The target was the ribonuclease P protein component of Campylobacter majalis.

Target sequence: MGFESLKDSKEFSLVYKEAKKWHSDVCVLFYKPSQENKIAVVASKKVGKAVVRNKSKRLLKSAFVSIARDGLVSQGTYVMIAKGGLDNFSFVNILKSLKWSMKKLGCLR

Starting minibinder: ESIIEEFFRKFFEMAEKEKSKVTNMHFIISEDGTYLAIFYRDEKTGKTMLFIYDADIGEYDEIELEFDQ

Co-folded model of the target and the binder:
């Protein structure tokens, strides 16, 4: 299952307006059912400098892609706001936390 | 002061502190009322930005948005 990036701020606005969300130690996950499969990972400036923010976004995106490859994820639009301190988590623990969030939102079987 | 007025005050305080000129503002409230957000352009950097308040945890976040080509 392939996912494309969000294209503009209007798509982000629609997600934040309509999506359901779940807070975890690794991110705030937003999910909205939609006809296209879309993803974005973002990070608050308080997470750190650009290098830290970019690493955090890459880790979360890699975790999501791994879950989508190995599992049954719902069609729709996913937005994740990375939390600080992700480099203190093993990748296995990032996966576990993200899987749990997706199960709580009903978008992972 | 209302929660919306406080949100805008916090937004403009952030812009003043960062010495940023902000334009192209678009304000939203999520359907469940737990998120307040302003999308804007930061003219100092040229970036599209998001300033949010999450009522569930009481936190403000300032986020740079990036769009794939």
């Amino acid at each position: 299952m392939g996912f494309e990036s969000l294209k503009d701020s209007k798509e982000f606005s629609l997600v934040y307006k309509e999506a359901k969300k779940w807070h975890s130690d690794v991110c705030v996950l937003f999910y909205k059912p939609s006809q296209e499969n879309k993803i974005a990972v973002v990070a608050s400036k308080k997470v750190g400098k650009a290098v830290v923010r970019n690493k955090s976004k890459r880790l979360l995106k890699s975790a999501f892609v791994s879950i989508a490859r190995d599992g049954l994820v719902s069609q729709g639009t996913y937005v994740m706001i990375a939390k600080g301190g992700l480099d203190n988590f093993s990748f296995v623990n990032i996966l576990k936390s993200l899987k749990w969030s997706m199960k709580k939102l009903g978008c992972l079987r | 002061e209302s929660i919306i007025e406080e949100f805008f005050r916090k937004f403009f305080e952030m812009a003043e502190k960062e010495k940023s000129k902000v334009t192209n503002m678009h304000f939203i409230i999520s359907e469940d009322g737990t998120y307040l957000a302003i999308f804007y352009r930061d003219e100092k950097t040229g970036k599209t930005m998001l300033f949010i308040y999450d009522a569930d945890i009481g936190e403000y976040d300032e986020i740079e948005l990036e769009f794939d080509q």

All structures and effects on binding were computed rather than measured, and may be mistaken.

## Step 1

The substitutions were E to D at position 18, L to I at 50, D to N at 61 and E to R at 66. This was a far poorer predicted binder than the starting design, which remained the template. Salt bridges to target K45, K46 and K57 disappeared, while I50 still touched target Y16. Shortening, neutralizing and reversing acids together probably suited this basic surface badly.

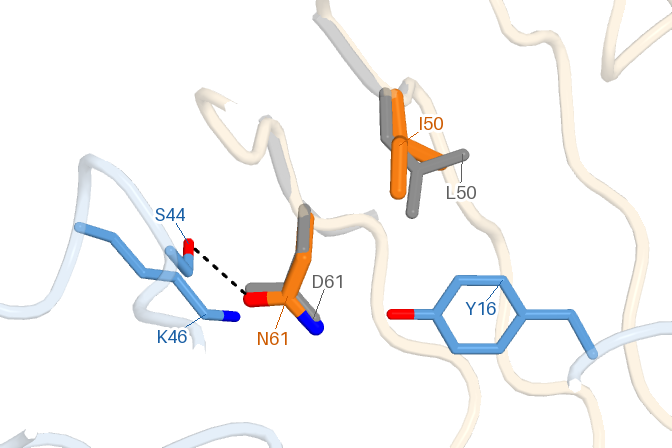
D to N at 61 and L to I at 50, with old side chains gray, new ones orange, and target Y16, S44 and K46 blue. Here and below, any dashes link polar atoms that lie close in one sampled model; some don't hold up in repeat predictions, and the text doesn't count them.

## Step 2

H to E at position 26, I to L at 29, E to A at 64 and E to I at 66 gave a much poorer predicted binder. Positions 26 and 29 only grazed the target either way, so the lost salt bridges to target R53 and K57 were the likelier cause.

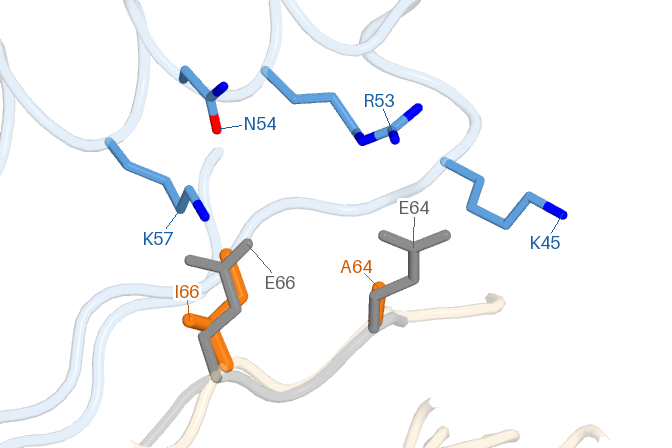
E to A at 64 and E to I at 66, near target R53 and K57.

## Step 3

With Y to F at position 35 and L to S at 50, the design was a better predicted binder and became the template. F35 kept the ring contacts with target Y16, K21 and F30 without a hydroxyl. S50 added a hydrogen bond to Y16, against which binder A37 and I52 now also rested. Either substitution could have supplied the gain.

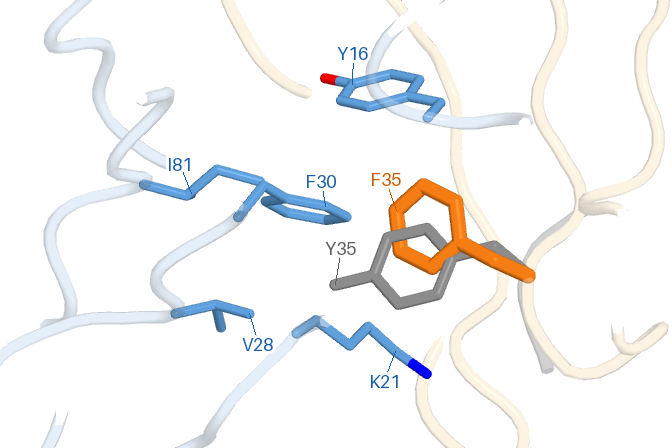
Y to F at 35, among target Y16, K21 and F30.

## Step 4

E to V at position 31, S to D at 50, D to Y at 54 and E to D at 66 made a comparable predicted binder, and the template stayed. V31 kept the backbone bond to target K17, D50 the hydrogen bond to Y16, and D66 the bridge to K57. Y54 traded polar bonds with target K21 and H23 for packing against target H23 and V28, perhaps an even exchange.

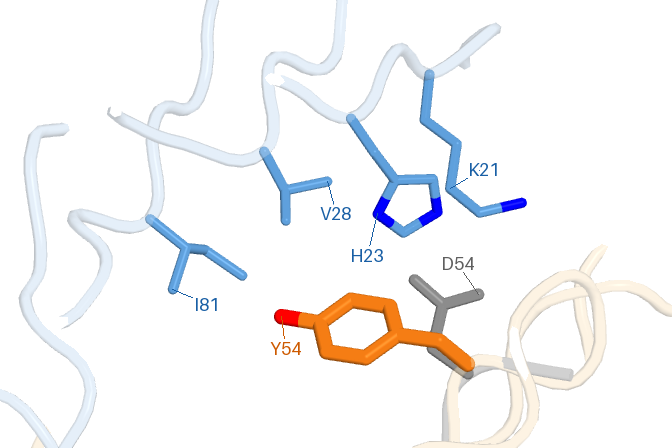
D to Y at 54, beside target K21, H23 and V28.

## Step 5

Next came E to L at position 31, F to T at 39, D to E at 61 and E to A at 62. Neither a better nor a poorer predicted binder, the variant was set aside. The small T39 lost target F12 and Y16 but hydrogen-bonded to S13, possibly in compensation. L31 and A62 preserved their backbone bonds, although both salt bridges to target K45 vanished.

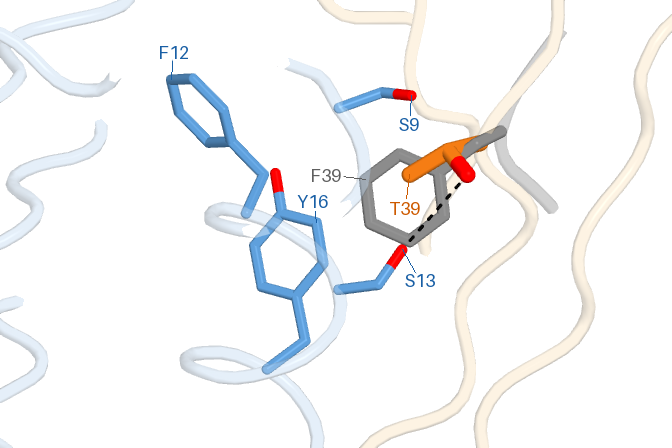
F to T at 39, facing target S9, F12, S13 and Y16.

## Step 6

Y to F at position 60 and E to L at 62 yielded a similar predicted binder and were not retained. These positions bonded to target K46 and K45 through the binder's backbone, which may explain their tolerance. The K45 salt bridges again seemed dispensable.

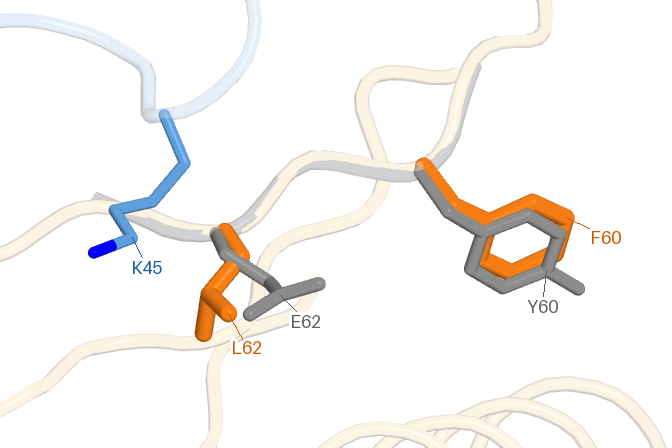
E to L at 62 and Y to F at 60, with target K45.

## Step 7

F to N at position 35, F to I at 39, L to F at 65 and E to Q at 66 produced a far poorer predicted binder. N35 hydrogen-bonded to target K21 but no longer covered Y16 and F30. I39 kept its predecessor's partners, F65 reached more, and Q66 held target K57 by a hydrogen bond. The missing ring at 35 was the main suspect, though it was not tested alone.

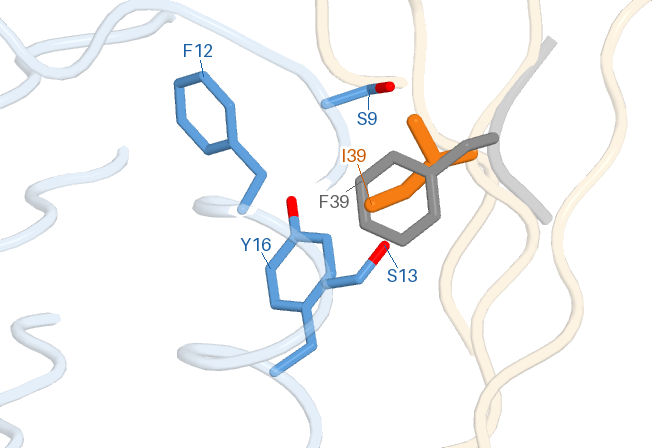
F to I at 39, against target S9, F12, S13 and Y16.

## Step 8

The variant with Y to L at position 60 and E to W at 64 was a poorer predicted binder. Backbone bonds to target K46 and A43 survived, but W64 lay against target K45 and R53 where glutamate had paired with R53. Added bulk apparently did not replace the charge, though losing the ring at 60 may also have mattered.

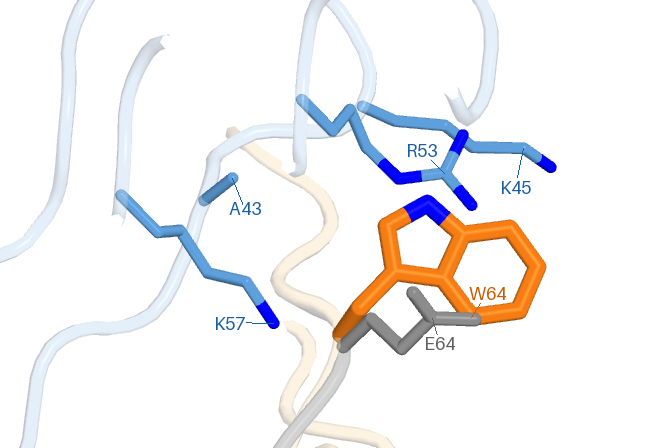
E to W at 64, near target A43, K45 and R53.

## Step 9

S to M at position 30 and E to Q at 66 left an equivalent predicted binder, so the template stood. The longer M30 left target K17 for Y16, K20, K21 and F30, while binder A37 lost Y16. Q66 turned the salt bridge with target K57 into a hydrogen bond, which appeared tolerable here.

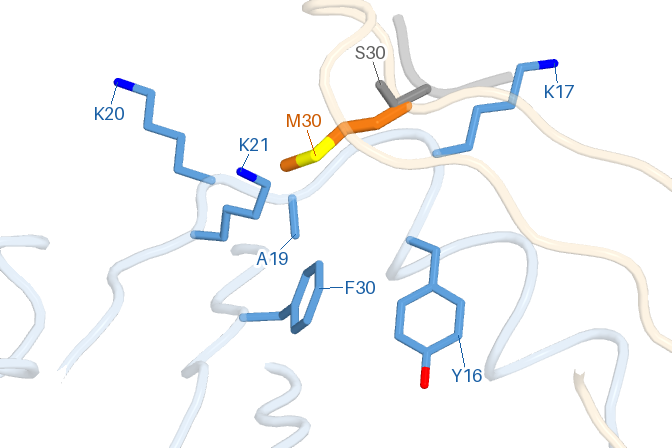
S to M at 30, among target Y16, K17, K20, K21 and F30.

## Step 10

After E to L at position 66 and F to M at 67, the design was about as good a predicted binder, and neither was kept. The bridge to target K57 and the ring's packing along target K7, D8, S9 and F12 went without stable replacements. The contacts did not explain why this cost so little.

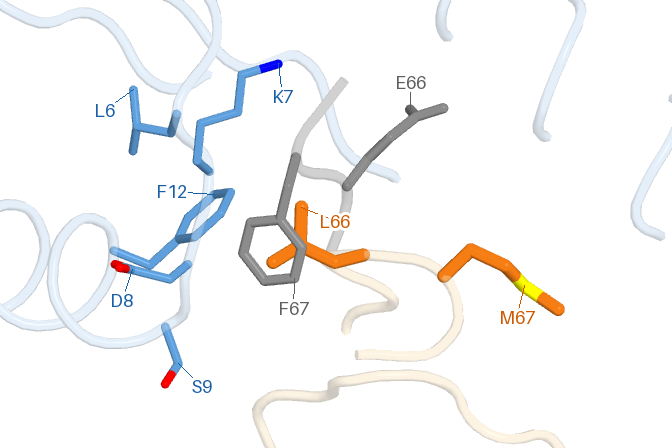
F to M at 67 and E to L at 66, with the old binder overlaid on the new pose, near target K7, D8, S9 and F12.

## Step 11

E to Q at position 62 and I to M at 63 gave a predicted binder on a par with the template, which stayed. Q62 kept the backbone bond to target K45 without the salt bridge. M63 lost target A43 and S44 but still covered the nonpolar V42 and I81, plausibly this position's main job.

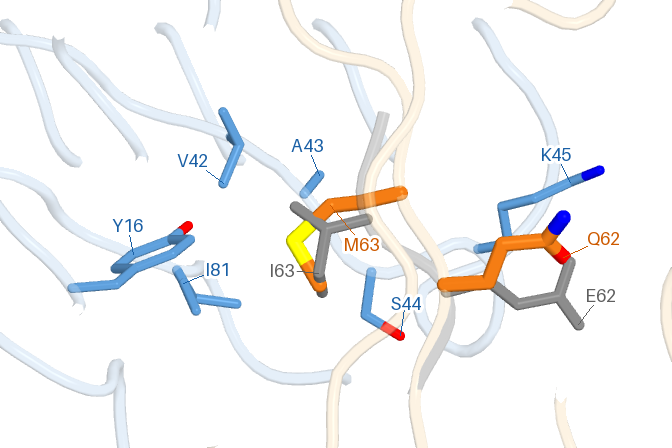
I to M at 63 and E to Q at 62, by target V42, K45 and I81.

## Step 12

This step combined I to V at position 28, F to I at 39, E to L at 62 and D to N at 68. It was a better predicted binder and became the template. The smaller V28 still met target Y16 and K17, and I39 met F12, S13 and Y16, losing S9. L62 kept the backbone bond and packing with target K45, and N68 only brushed target S5. Compact branched side chains may have fitted the target's helix more comfortably, but the contacts showed no clear cause.

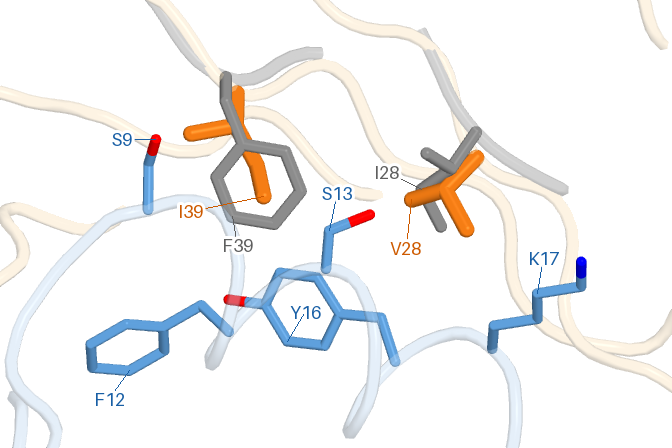
F to I at 39 and I to V at 28, along target F12, S13, Y16 and K17.

## Step 13

S to F at position 30, F to L at 35, D to E at 61 and L to Y at 65 made a much poorer predicted binder than the new template. L35 lost target Y16 and F30, which the new ring at binder position 30 contacted instead. Y65 replaced binder S50 as the hydrogen-bond partner of Y16, while E61 kept target S44. The rearrangement around Y16 probably did the damage.

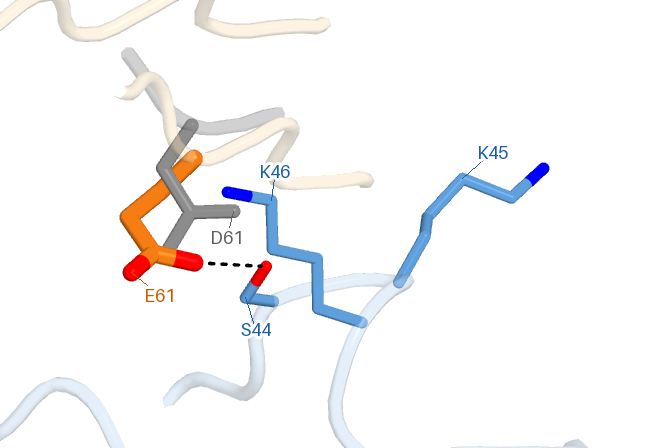
D to E at 61, beside target S44, K45 and K46.

## Step 14

With I to S at position 39 and F to S at 67, the design was a far poorer predicted binder. S39 touched only target S9, and S67 made no lasting contact, so both abandoned target F12. Each position had tolerated lost packing in an earlier template, suggesting that stripping both at once was too much.

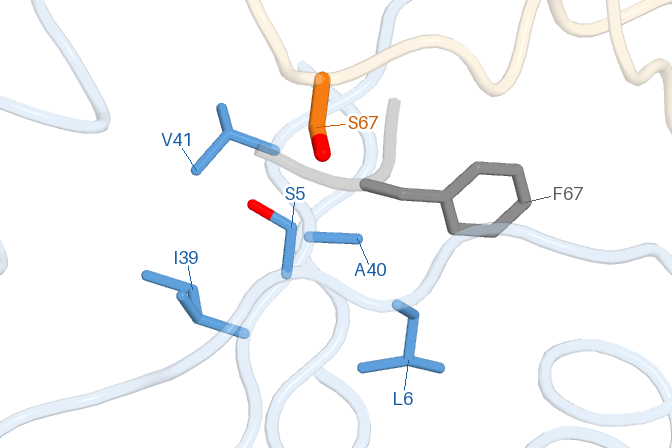
F to S at 67, with the old binder overlaid on the new pose, near target S5, L6 and V41.

## Step 15

D to A at position 61 and L to I at 62 resulted in an essentially equal predicted binder and were not carried forward. A61 lost the hydrogen bond to target S44. I62 held target K45 as leucine had, and binder E18 regained its bridge to that lysine, perhaps offsetting the loss.

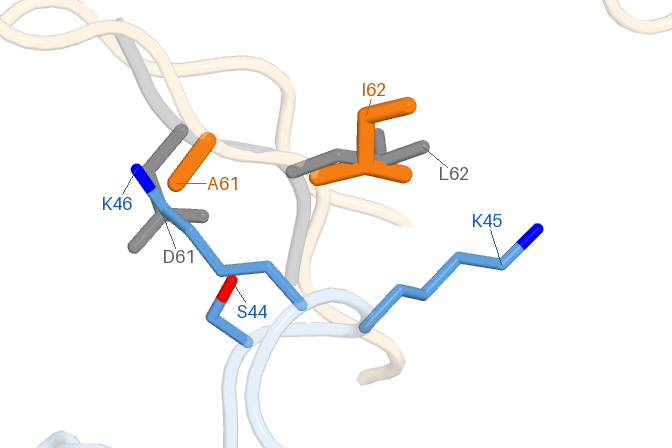
L to I at 62 and D to A at 61, along target S44, K45 and K46.

## Step 16

V to F at position 28, L to E at 62, I to F at 63 and F to E at 67 gave a much poorer predicted binder. F28 lost target Y16, which F63 now touched, while E62 kept the backbone bond. E67 gave up the packing around target F12, and binder E66 lost its bridge to target K57. Crowding near Y16 and a loosened binder tail were both plausible causes.

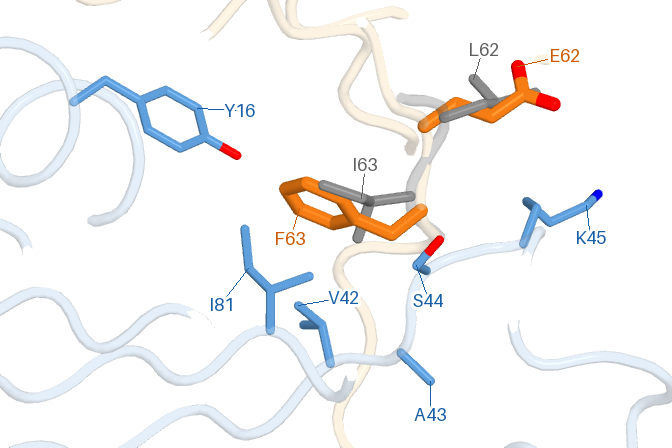
I to F at 63 and L to E at 62, near target Y16, V42, K45 and I81.

## What the predictions favored

The best design came from step 12 and was a far better predicted binder than the start. It carried F35 and S50 from step 3, plus V28, I39, L62 and N68.

Final sequence: ESIIEEFFRKFFEMAEKEKSKVTNMHFVISEDGTFLAIIYRDEKTGKTMSFIYDADIGEYDLIELEFNQ

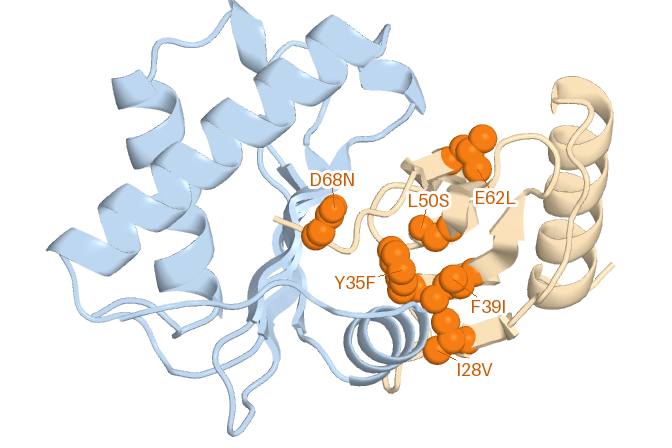
The final complex, with the target pale blue, the binder pale orange, and side chains differing from the start as orange spheres.

The predictions favored nonpolar cover for target F12, Y16 and F30: an aromatic ring at binder position 35, compact hydrophobic residues at 28 and 39, and a small hydrogen-bonding partner for Y16 at 50. Isoleucine or methionine at 63 suited target V42 and I81. Around this core, the best design placed acids at 54 and 56 against target K21, at 64 against R53 and, more dispensably, at 66 against K57. Positions 31, 60 and 62 bonded through the backbone and accepted other side chains.

The changes to avoid, inferred from combined substitutions, were removing the ring at 35 or the acid at 64, dropping acids across several basic sites, making both 39 and 67 small and polar, and putting bulky rings at 28 and 63 alongside a charge at 67.